User: The target is a DUF6953 family protein from Acinetobacter.

Target sequence: MIQALIARLTSHLAYYKLLNHEELIGILCIEYESAYVTINDQGNQVIDKKLLKAFKKITETTVVWDRAQRAWRLREEHDLVGSRMQ

Starting minibinder: SQLEEVEELIEVYENNLKKANKAQKRIQRKLRRARKSDSDESKREIRTLEGRLERVKKFMRNTRRKLARKRAEKEALENQ

Here is the predicted structure of the unmutated complex.
């Protein structure tokens, strides 16, 4: 279930503070039998677009993409209002 | 149900193999074209494409293993 998965990812963020691509793929492969993992034209493992869309929608106000760390993290007080990209 | 969940995963793995097969074919076609030249640019492109091909093959091997396991699970559930 996507809602339960998003709660799991949020718990990861609360504890470890960051969630990068490799960590997310690892969680999906180990705990979710790779149900949300696929492959692109370049041969890279990627996250199912439906999962990403749902994650971004549900965490719109609470999670941001940190460009410098190339990872998701919890939104902080100093982050730009109304922007997912930081 | 447990059977429905197993069938859904089988479909996911089958679709992933279909996507990986398309990626493999595209990469192999590019390799055939790049290997017709002996330039340094072609040699670099060949190395890149070989790396991509190996990643696709690994993904396919892992997915085939998971698919075989799930098909066995489906058969076991159907025999209950």
């Amino acid at each position: 279930m996507i809602q339960a998965l998003i709660a799991r990812l949020t718990s990861h963020l609360a504890y470890y503070k960051l969630l990068n691509h490799e960590e997310l793929i690892g969680i999906l492969c180990i705990e979710y039998e790779s149900a949300y993992v696929t492959i692109n034209d370049q041969g890279n493992q990627v996250i199912d677009k439906k999962l990403l869309k749902a994650f971004k929608k549900i965490t719109e106000t609470t999670v941001v993409w940190d460009r410098a760390q190339r990872a998701w993290r919890l939104r902080e007080e100093h982050d730009l209002v109304g922007s997912r990209m930081q | 149900s447990q059977l429905e969940e197993v069938e859904e995963l089988i479909e996911v793995y089958e679709n992933n193999l279909k996507k990986a097969n398309k990626a493999q074919k595209r990469i192999q076609r590019k390799l055939r074209r790049a290997r017709k030249s002996d330039s340094d640019e072609s040699k670099r492109e060949i190395r890149t494409l070989e790396g991509r091909l190996e990643r696709v093959k690994k993904f396919m091997r892992n997915t085939r293993r998971k698919l075989a396991r799930k098909r066995a699970e489906k058969e076991a559930l159907e025999n209950q």

Reply: All structures and effects described here come from computation, not from experiment.

User: What happens if the binder's Tyr13 goes to Phe and Lys66 to Phe?

Reply: This variant is predicted to impair binding severely. Tyr13, in the first helix, hydrogen-bonds to the backbone of target Glu33, and Lys66, in the second, to target Ser34. The new rings rest against the same target loop, Phe13 on Ala35 and Phe66 on Glu33 and Ser34, but neither can make those bonds, which may explain the loss. The starting sequence remains the working design.

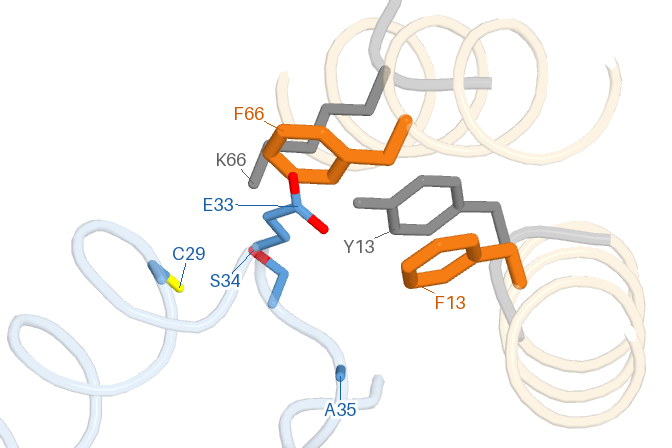
Lys66 to Phe and Tyr13 to Phe near target Glu33, Ser34 and Ala35, with old side chains gray, new ones orange and target residues blue. In every panel, a dashed line is a polar contact in that particular model; the text follows the consensus of the predictions, so the two can differ.

User: What about Tyr13 to Phe with Phe59 to Trp?

Reply: The pair is predicted to be damaging. Without the hydroxyl, position 13 again loses its backbone bond and only grazes the target. In the second helix, Trp59 keeps Phe59's contacts with the target strand at Thr38 and Ile39 but loses target Gln45. Either edit could be responsible, and neither is kept.

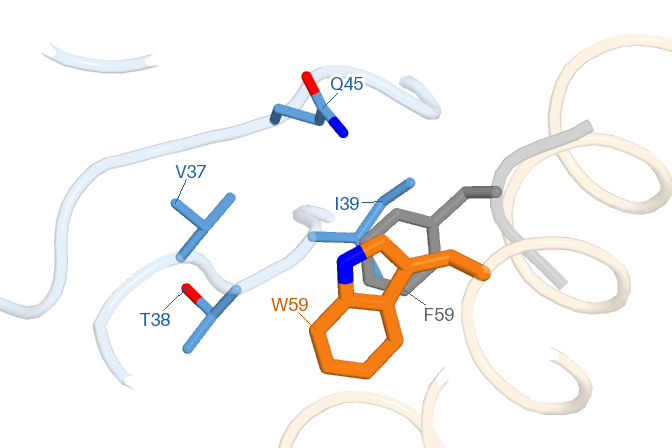
Phe59 to Trp beside target Val37, Thr38, Ile39 and Gln45.

User: And Asn15 to Asp with Arg52 to Ala?

Reply: Together they are predicted to improve binding, and both enter the working design. In the second helix, Ala52 still touches target Gln42, so that contact does not need a long arginine. In the first, Asn15 had no steady partner, and Asp15 lies near the like charge of target Asp48, which would normally be unfavorable. Binder Lys19 gains a salt bridge to Asp48, while binder Asn16 loses hold of target Thr38. These mixed changes do not clearly explain the gain.

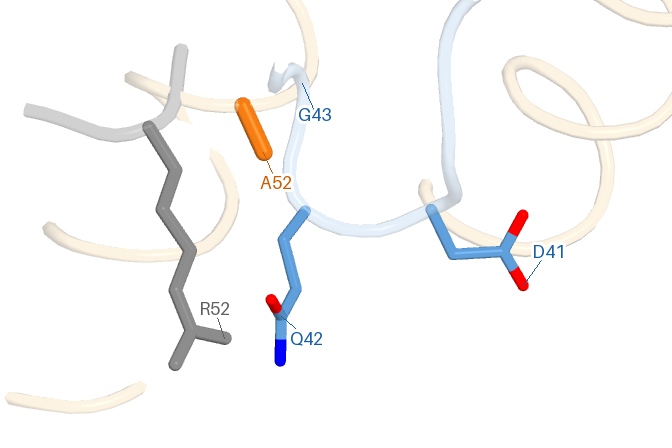
Arg52 to Ala beside target Asp41, Gln42 and Gly43.

User: What do Lys19 to Arg and Ala52 to Ile do?

Reply: They are predicted to impair binding and are dropped. Arg19 preserves the salt bridge to target Asp48, and Ile52 meets target Gln42 just as alanine does, so the larger side chains find no new partners. Binder Ile27 loses contact with target Asp41, but the cause of the decline is unclear.

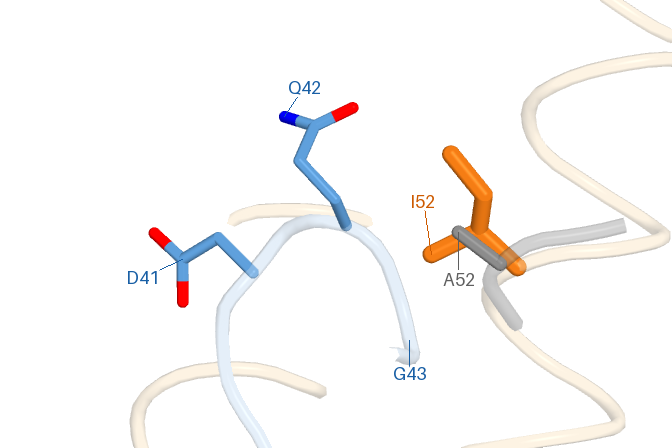
Ala52 to Ile near target Asp41, Gln42 and Gly43.

User: How about Tyr13 to Trp and Arg55 to Tyr?

Reply: These are predicted to be very damaging, and no reliable bound arrangement emerges. In the working design, Tyr13 bonds to the backbone of target Glu33, while Arg55, in the second helix, bonds to the backbone of target Gln42 and Gly43. Tyrosine lacks arginine's multiple hydrogen-bond donors, a plausible cost, though the new contacts cannot be judged.

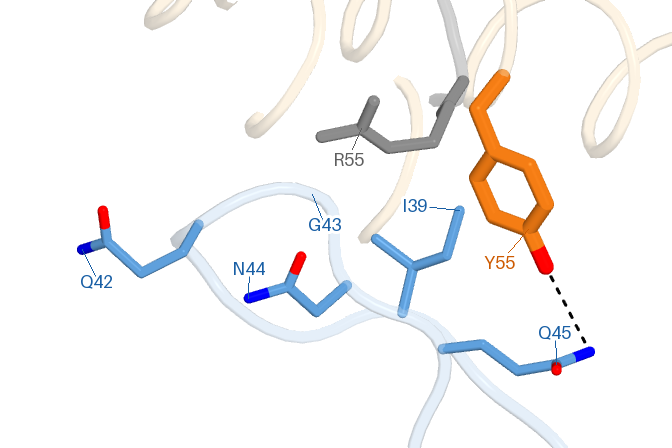
Arg55 to Tyr near target Gln42, Gly43 and Asn44.

User: Suppose Tyr13 goes to Ser and Phe59 to Ile.

Reply: That is predicted to impair binding greatly, and the binder's placement is too uncertain to describe. Serine has a hydroxyl but is probably too short to reach the backbone of target Glu33 as tyrosine does. Isoleucine remains hydrophobic but lacks the flat face that Phe59 lays on target Thr38 and Ile39.

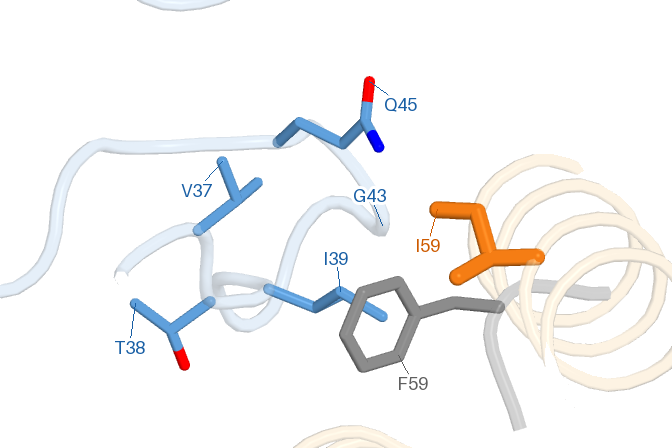
Phe59 to Ile beside target Val37, Thr38 and Ile39.

User: What about Ala52 to Gln with Phe59 to Gly?

Reply: This variant is also predicted to be highly damaging, with no dependable model of the complex. Glutamine replaces the small side chain against target Gln42, and glycine removes the ring covering target Thr38 and Ile39. Glycine also tends to destabilize helices, making it the likelier culprit, although the edits are not separated.

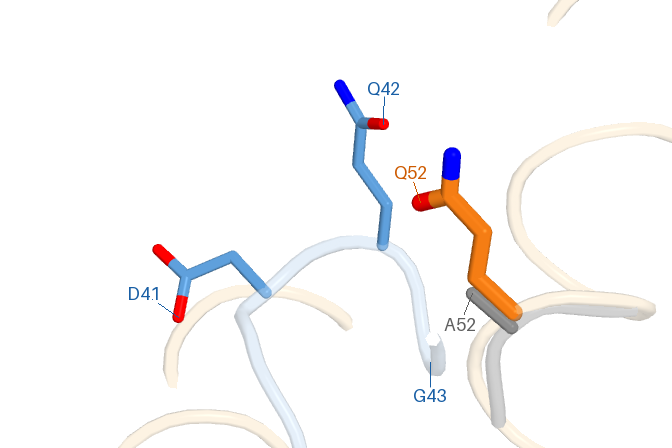
Ala52 to Gln near target Asp41, Gln42 and Gly43.

User: And Ala52 to Val with Phe59 to Gln?

Reply: The combination is predicted to impair binding sharply. Val52 keeps the contact with target Gln42, but Gln59 holds only target Ile39 and lets go of Thr38. Binder Arg55 also stops resting on target Gly43. A flexible, polar side chain seems a poor substitute for a ring over this strand.

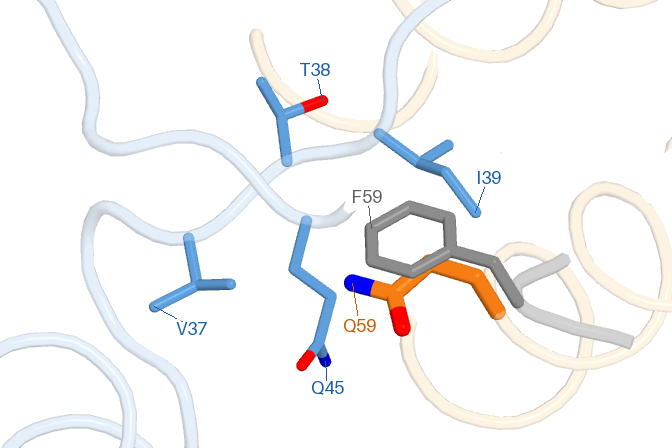
Phe59 to Gln beside target Val37, Thr38 and Ile39.

User: What does Phe59 to Trp do alongside Lys70 to Ala?

Reply: The variant is predicted to be strongly damaging. Trp59 still covers target Thr38 and Ile39, whereas Ala70, late in the second helix, gives up lysine's salt bridge to target Glu33 and finds no replacement. That charge pair may matter, but tryptophan's extra bulk could contribute too.

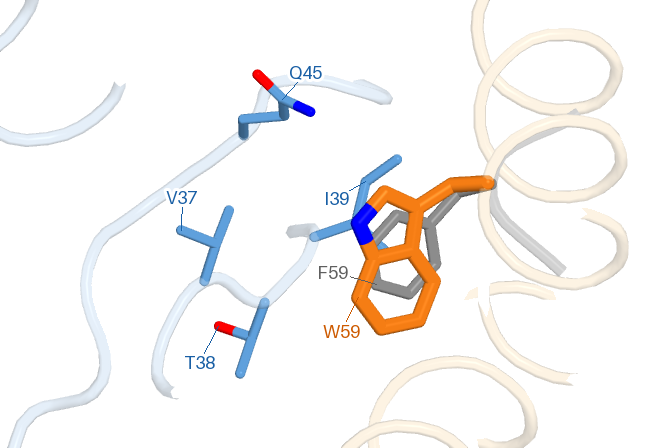
Phe59 to Trp near target Thr38, Ile39 and Gln45.

User: How do Tyr13 to Trp and Phe59 to Arg fare?

Reply: They are predicted to impair binding substantially. Trp13 retains the bond to the backbone of target Glu33 and leans on that residue. Arg59 bonds to the backbone of target Val37 and touches Val37 and Ile39, but leaves Thr38. Hydrogen bonds alone apparently do not make up for the changes in side-chain shape and charge.

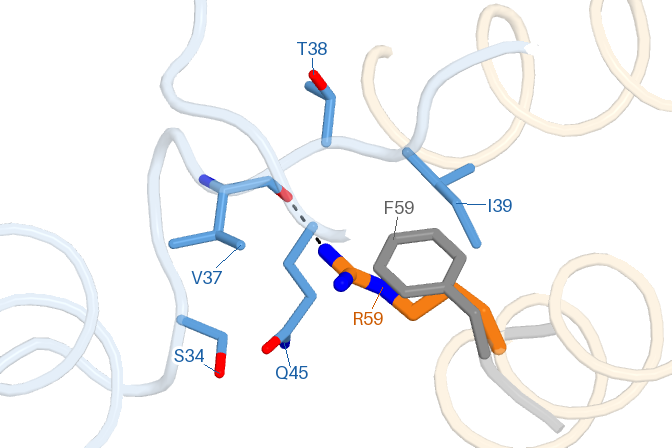
Phe59 to Arg near target Ser34, Val37, Thr38 and Ile39.

User: What about Ala23 to Gly and Arg26 to Val?

Reply: These are predicted to be damaging. Both original residues, in the first helix, press on Asp41 in a target loop, and Arg26 also forms a salt bridge with it. Glycine and valine only brush that aspartate, so the likely cost is the loss of both close contact and a complementary charge.

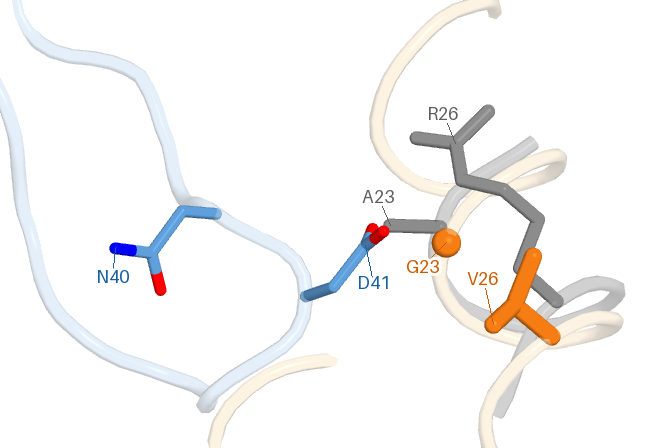
Arg26 to Val and Ala23 to Gly beside target Asn40 and Asp41.

User: And Glu8 to Trp with Phe59 to Leu?

Reply: This pair is predicted to impair binding markedly. Early in the first helix, Trp8 extends glutamate's contact with target Met1 to Ala35 and Tyr36. Leu59, however, keeps only target Ile39 and loses Thr38. Any benefit from the added surface at position 8 does not rescue the variant, and the missing ring at 59 is a plausible reason.

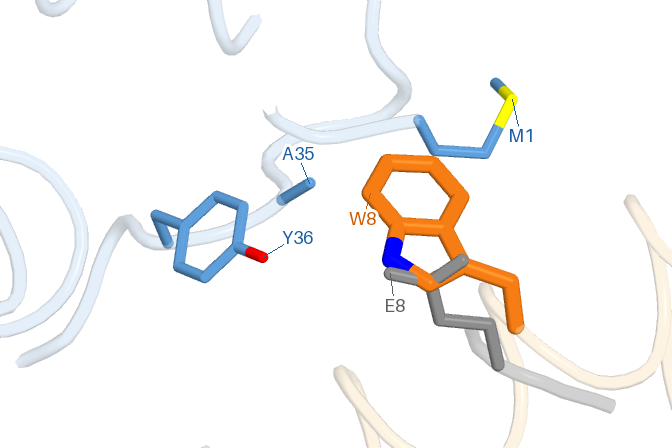
Glu8 to Trp near target Met1, Ala35 and Tyr36.

User: What if Ala52 goes to Ser and Arg55 to Val?

Reply: That is predicted to be severely damaging. Ser52 makes only glancing contact with target Gln42 and Gly43, and the valine side chain cannot reproduce Arg55's bonds to their backbone. The binder's salt bridges from Lys19 to target Asp48 and from Arg26 to target Asp41 also disappear, suggesting a wider disturbance.

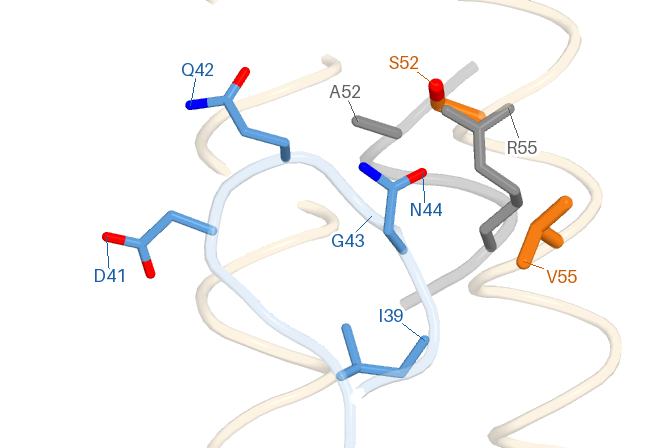
Arg55 to Val and Ala52 to Ser near target Gln42, Gly43 and Asn44.

User: What do Leu9 to Phe and Asn16 to Val do?

Reply: These first-helix edits are predicted to improve binding, and both join the working design. Leu9 touches only target Met1, whereas Phe9 also reaches Tyr32, Glu33 and Ala35. Val16 trades asparagine's bond to the backbone of target Val37 for contact with Thr38, and binder Phe59 now meets Val37 too. Broader nonpolar contact probably explains the gain, though neither edit can be credited alone.

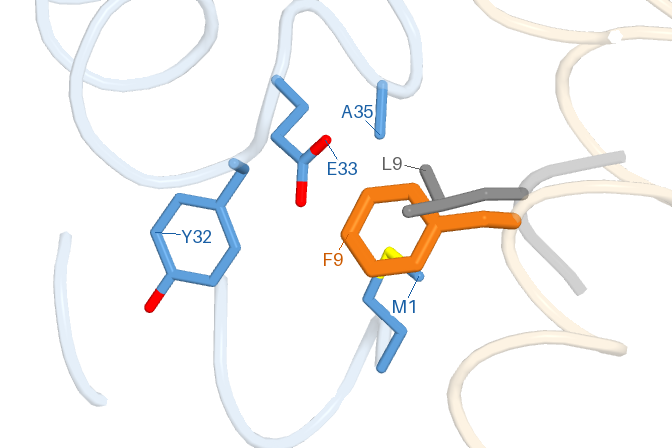
Leu9 to Phe near target Met1, Tyr32, Glu33 and Ala35.

User: How about Val12 to Ile and Phe59 to Gln?

Reply: They are predicted to impair binding heavily. In the first helix, Ile12 adds target Met1 to valine's contacts with Ala35 and Tyr36, while binder Phe9 loses Ala35. Gln59 bonds to the backbone of target Val37 and still touches Thr38 and Ile39. Those contacts look reasonable, so the missing aromatic surface is only a possible explanation.

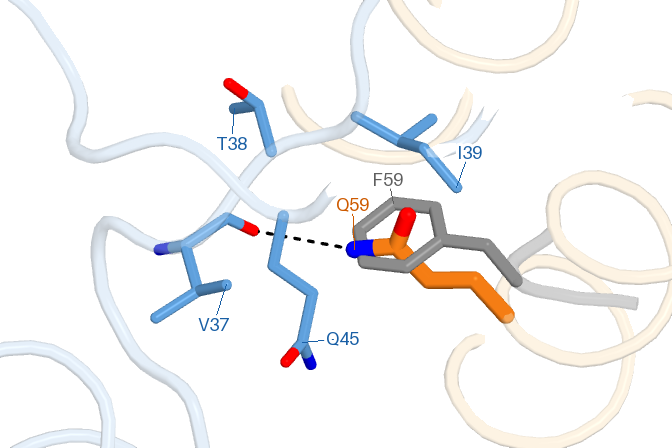
Phe59 to Gln near target Val37, Thr38, Ile39 and Gln45.

User: And Val12 to Tyr with Phe59 to Trp?

Reply: This variant is predicted to be very damaging. Tyr12 keeps valine's contacts and adds hydrogen bonds to target Asp48 and the backbone of Tyr36 and Val37. Trp59 adds target Gln45 to the strand contacts. The added contacts do not explain the result, but binder Val16 loses target Thr38, hinting that the larger rings disturb the fit.

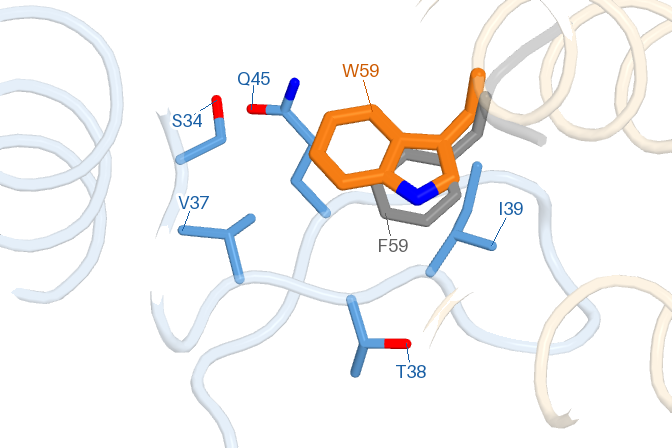
Phe59 to Trp beside target Ser34, Val37, Thr38 and Ile39.

User: What about Lys19 to Thr and Phe59 to Tyr?

Reply: The two are predicted to be advantageous and are carried into the working design. Tyr59 keeps the ring on target Val37, Thr38 and Ile39 and adds a bond to Val37's backbone, presumably through its hydroxyl. Thr19 gives up the salt bridge to target Asp48 and settles against Thr38. Binder Val16 gains contacts with target Tyr36 and Asp48, plus a backbone hydrogen bond to Thr38. The pair seems to fit the strand more closely, though each edit's share is unknown.

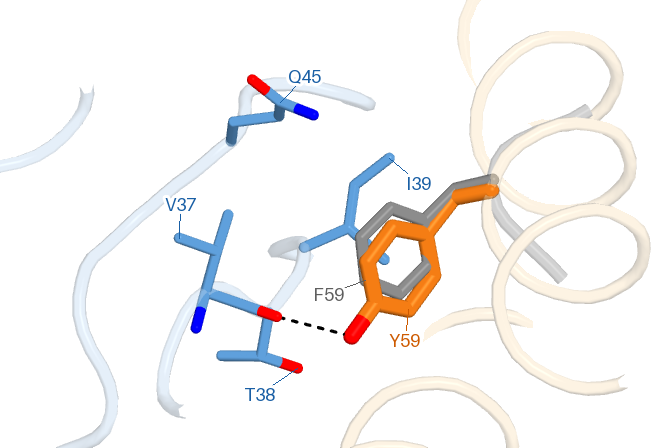
Phe59 to Tyr beside target Val37, Thr38 and Ile39.

User: What happens with Glu8 to Asp and Tyr13 to Trp?

Reply: They are predicted to impair binding greatly, so both are dropped. Asp8 still touches target Met1 but loses the bond Glu8 now makes to its backbone, perhaps because it is shorter. Trp13 keeps the bond to the backbone of target Glu33. Every variant with Trp13 fares much worse, although each carries another edit as well.

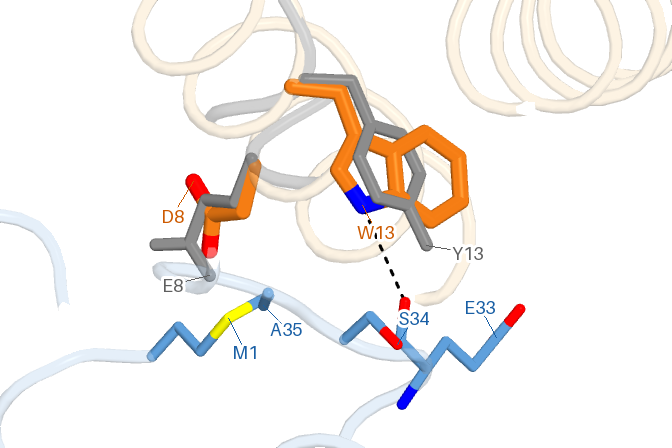
Tyr13 to Trp and Glu8 to Asp near target Met1, Glu33, Ser34 and Ala35.

User: And Asn21 to Asp with Ser37 to Asp?

Reply: These are predicted to be tolerated, leaving binding about the same. Binder positions 21, in the first helix, and 37, in the loop between the helices, have no steady target contact before or after, which probably explains the lack of effect. The working design stays as it is.

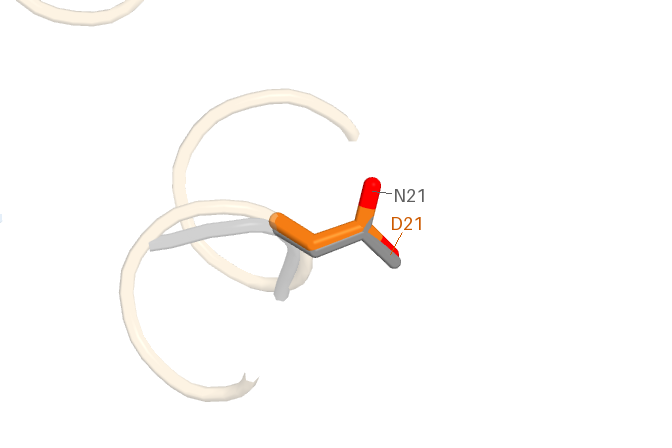
Asn21 to Asp, with no target residue close enough to be drawn.

User: Which design is best overall?

Reply: It is the working design carrying Leu9 to Phe, Asn15 to Asp, Asn16 to Val, Lys19 to Thr, Arg52 to Ala and Phe59 to Tyr. It is predicted to bind far better than the start, and its interface is modelled with confidence.

Its sequence: SQLEEVEEFIEVYEDVLKTANKAQKRIQRKLRRARKSDSDESKREIRTLEGALERVKKYMRNTRRKLARKRAEKEALENQ

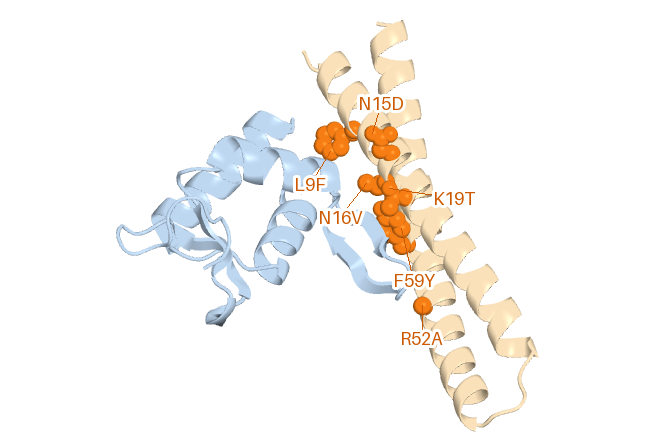
The whole final complex, with the target pale blue, the binder pale orange and side chains that differ from the start as orange spheres.

User: What does this target want from a binder?

Reply: The predictions favor close cover of the target strand from Val37 to Ile39. Binder Tyr59 supplies a ring and a backbone hydrogen bond there, supported by compact side chains at Val16, Thr19 and Val56.

At the target's Met1 and its loop from Tyr32 to Tyr36, they favor aromatic Phe9 and small, nonpolar Val12, along with polar binder residues that can reach their partners: Glu8 to the Met1 backbone, Tyr13 to the Glu33 backbone, Lys66 to Ser34 and Lys70 to Glu33.

At the strand's other end, target Asp41 suits the positive charges of binder Arg26 and Lys30, with Ala23 and Ile27 nestled against it. Binder Arg55 bonds to the backbone of target Gln42 and Gly43, and a small Ala52 suffices beside it. Binder Asp15 pairs with target Lys50 in the final model.

Because every variant combines edits, single-position preferences remain inferences. The predictions argue against replacing Tyr13 or Arg55, enlarging Val12, stripping the charges at 26 or 70, and putting tryptophan or a nonaromatic residue at 59. They favor side chains that fit the surface over larger ones that merely add contacts.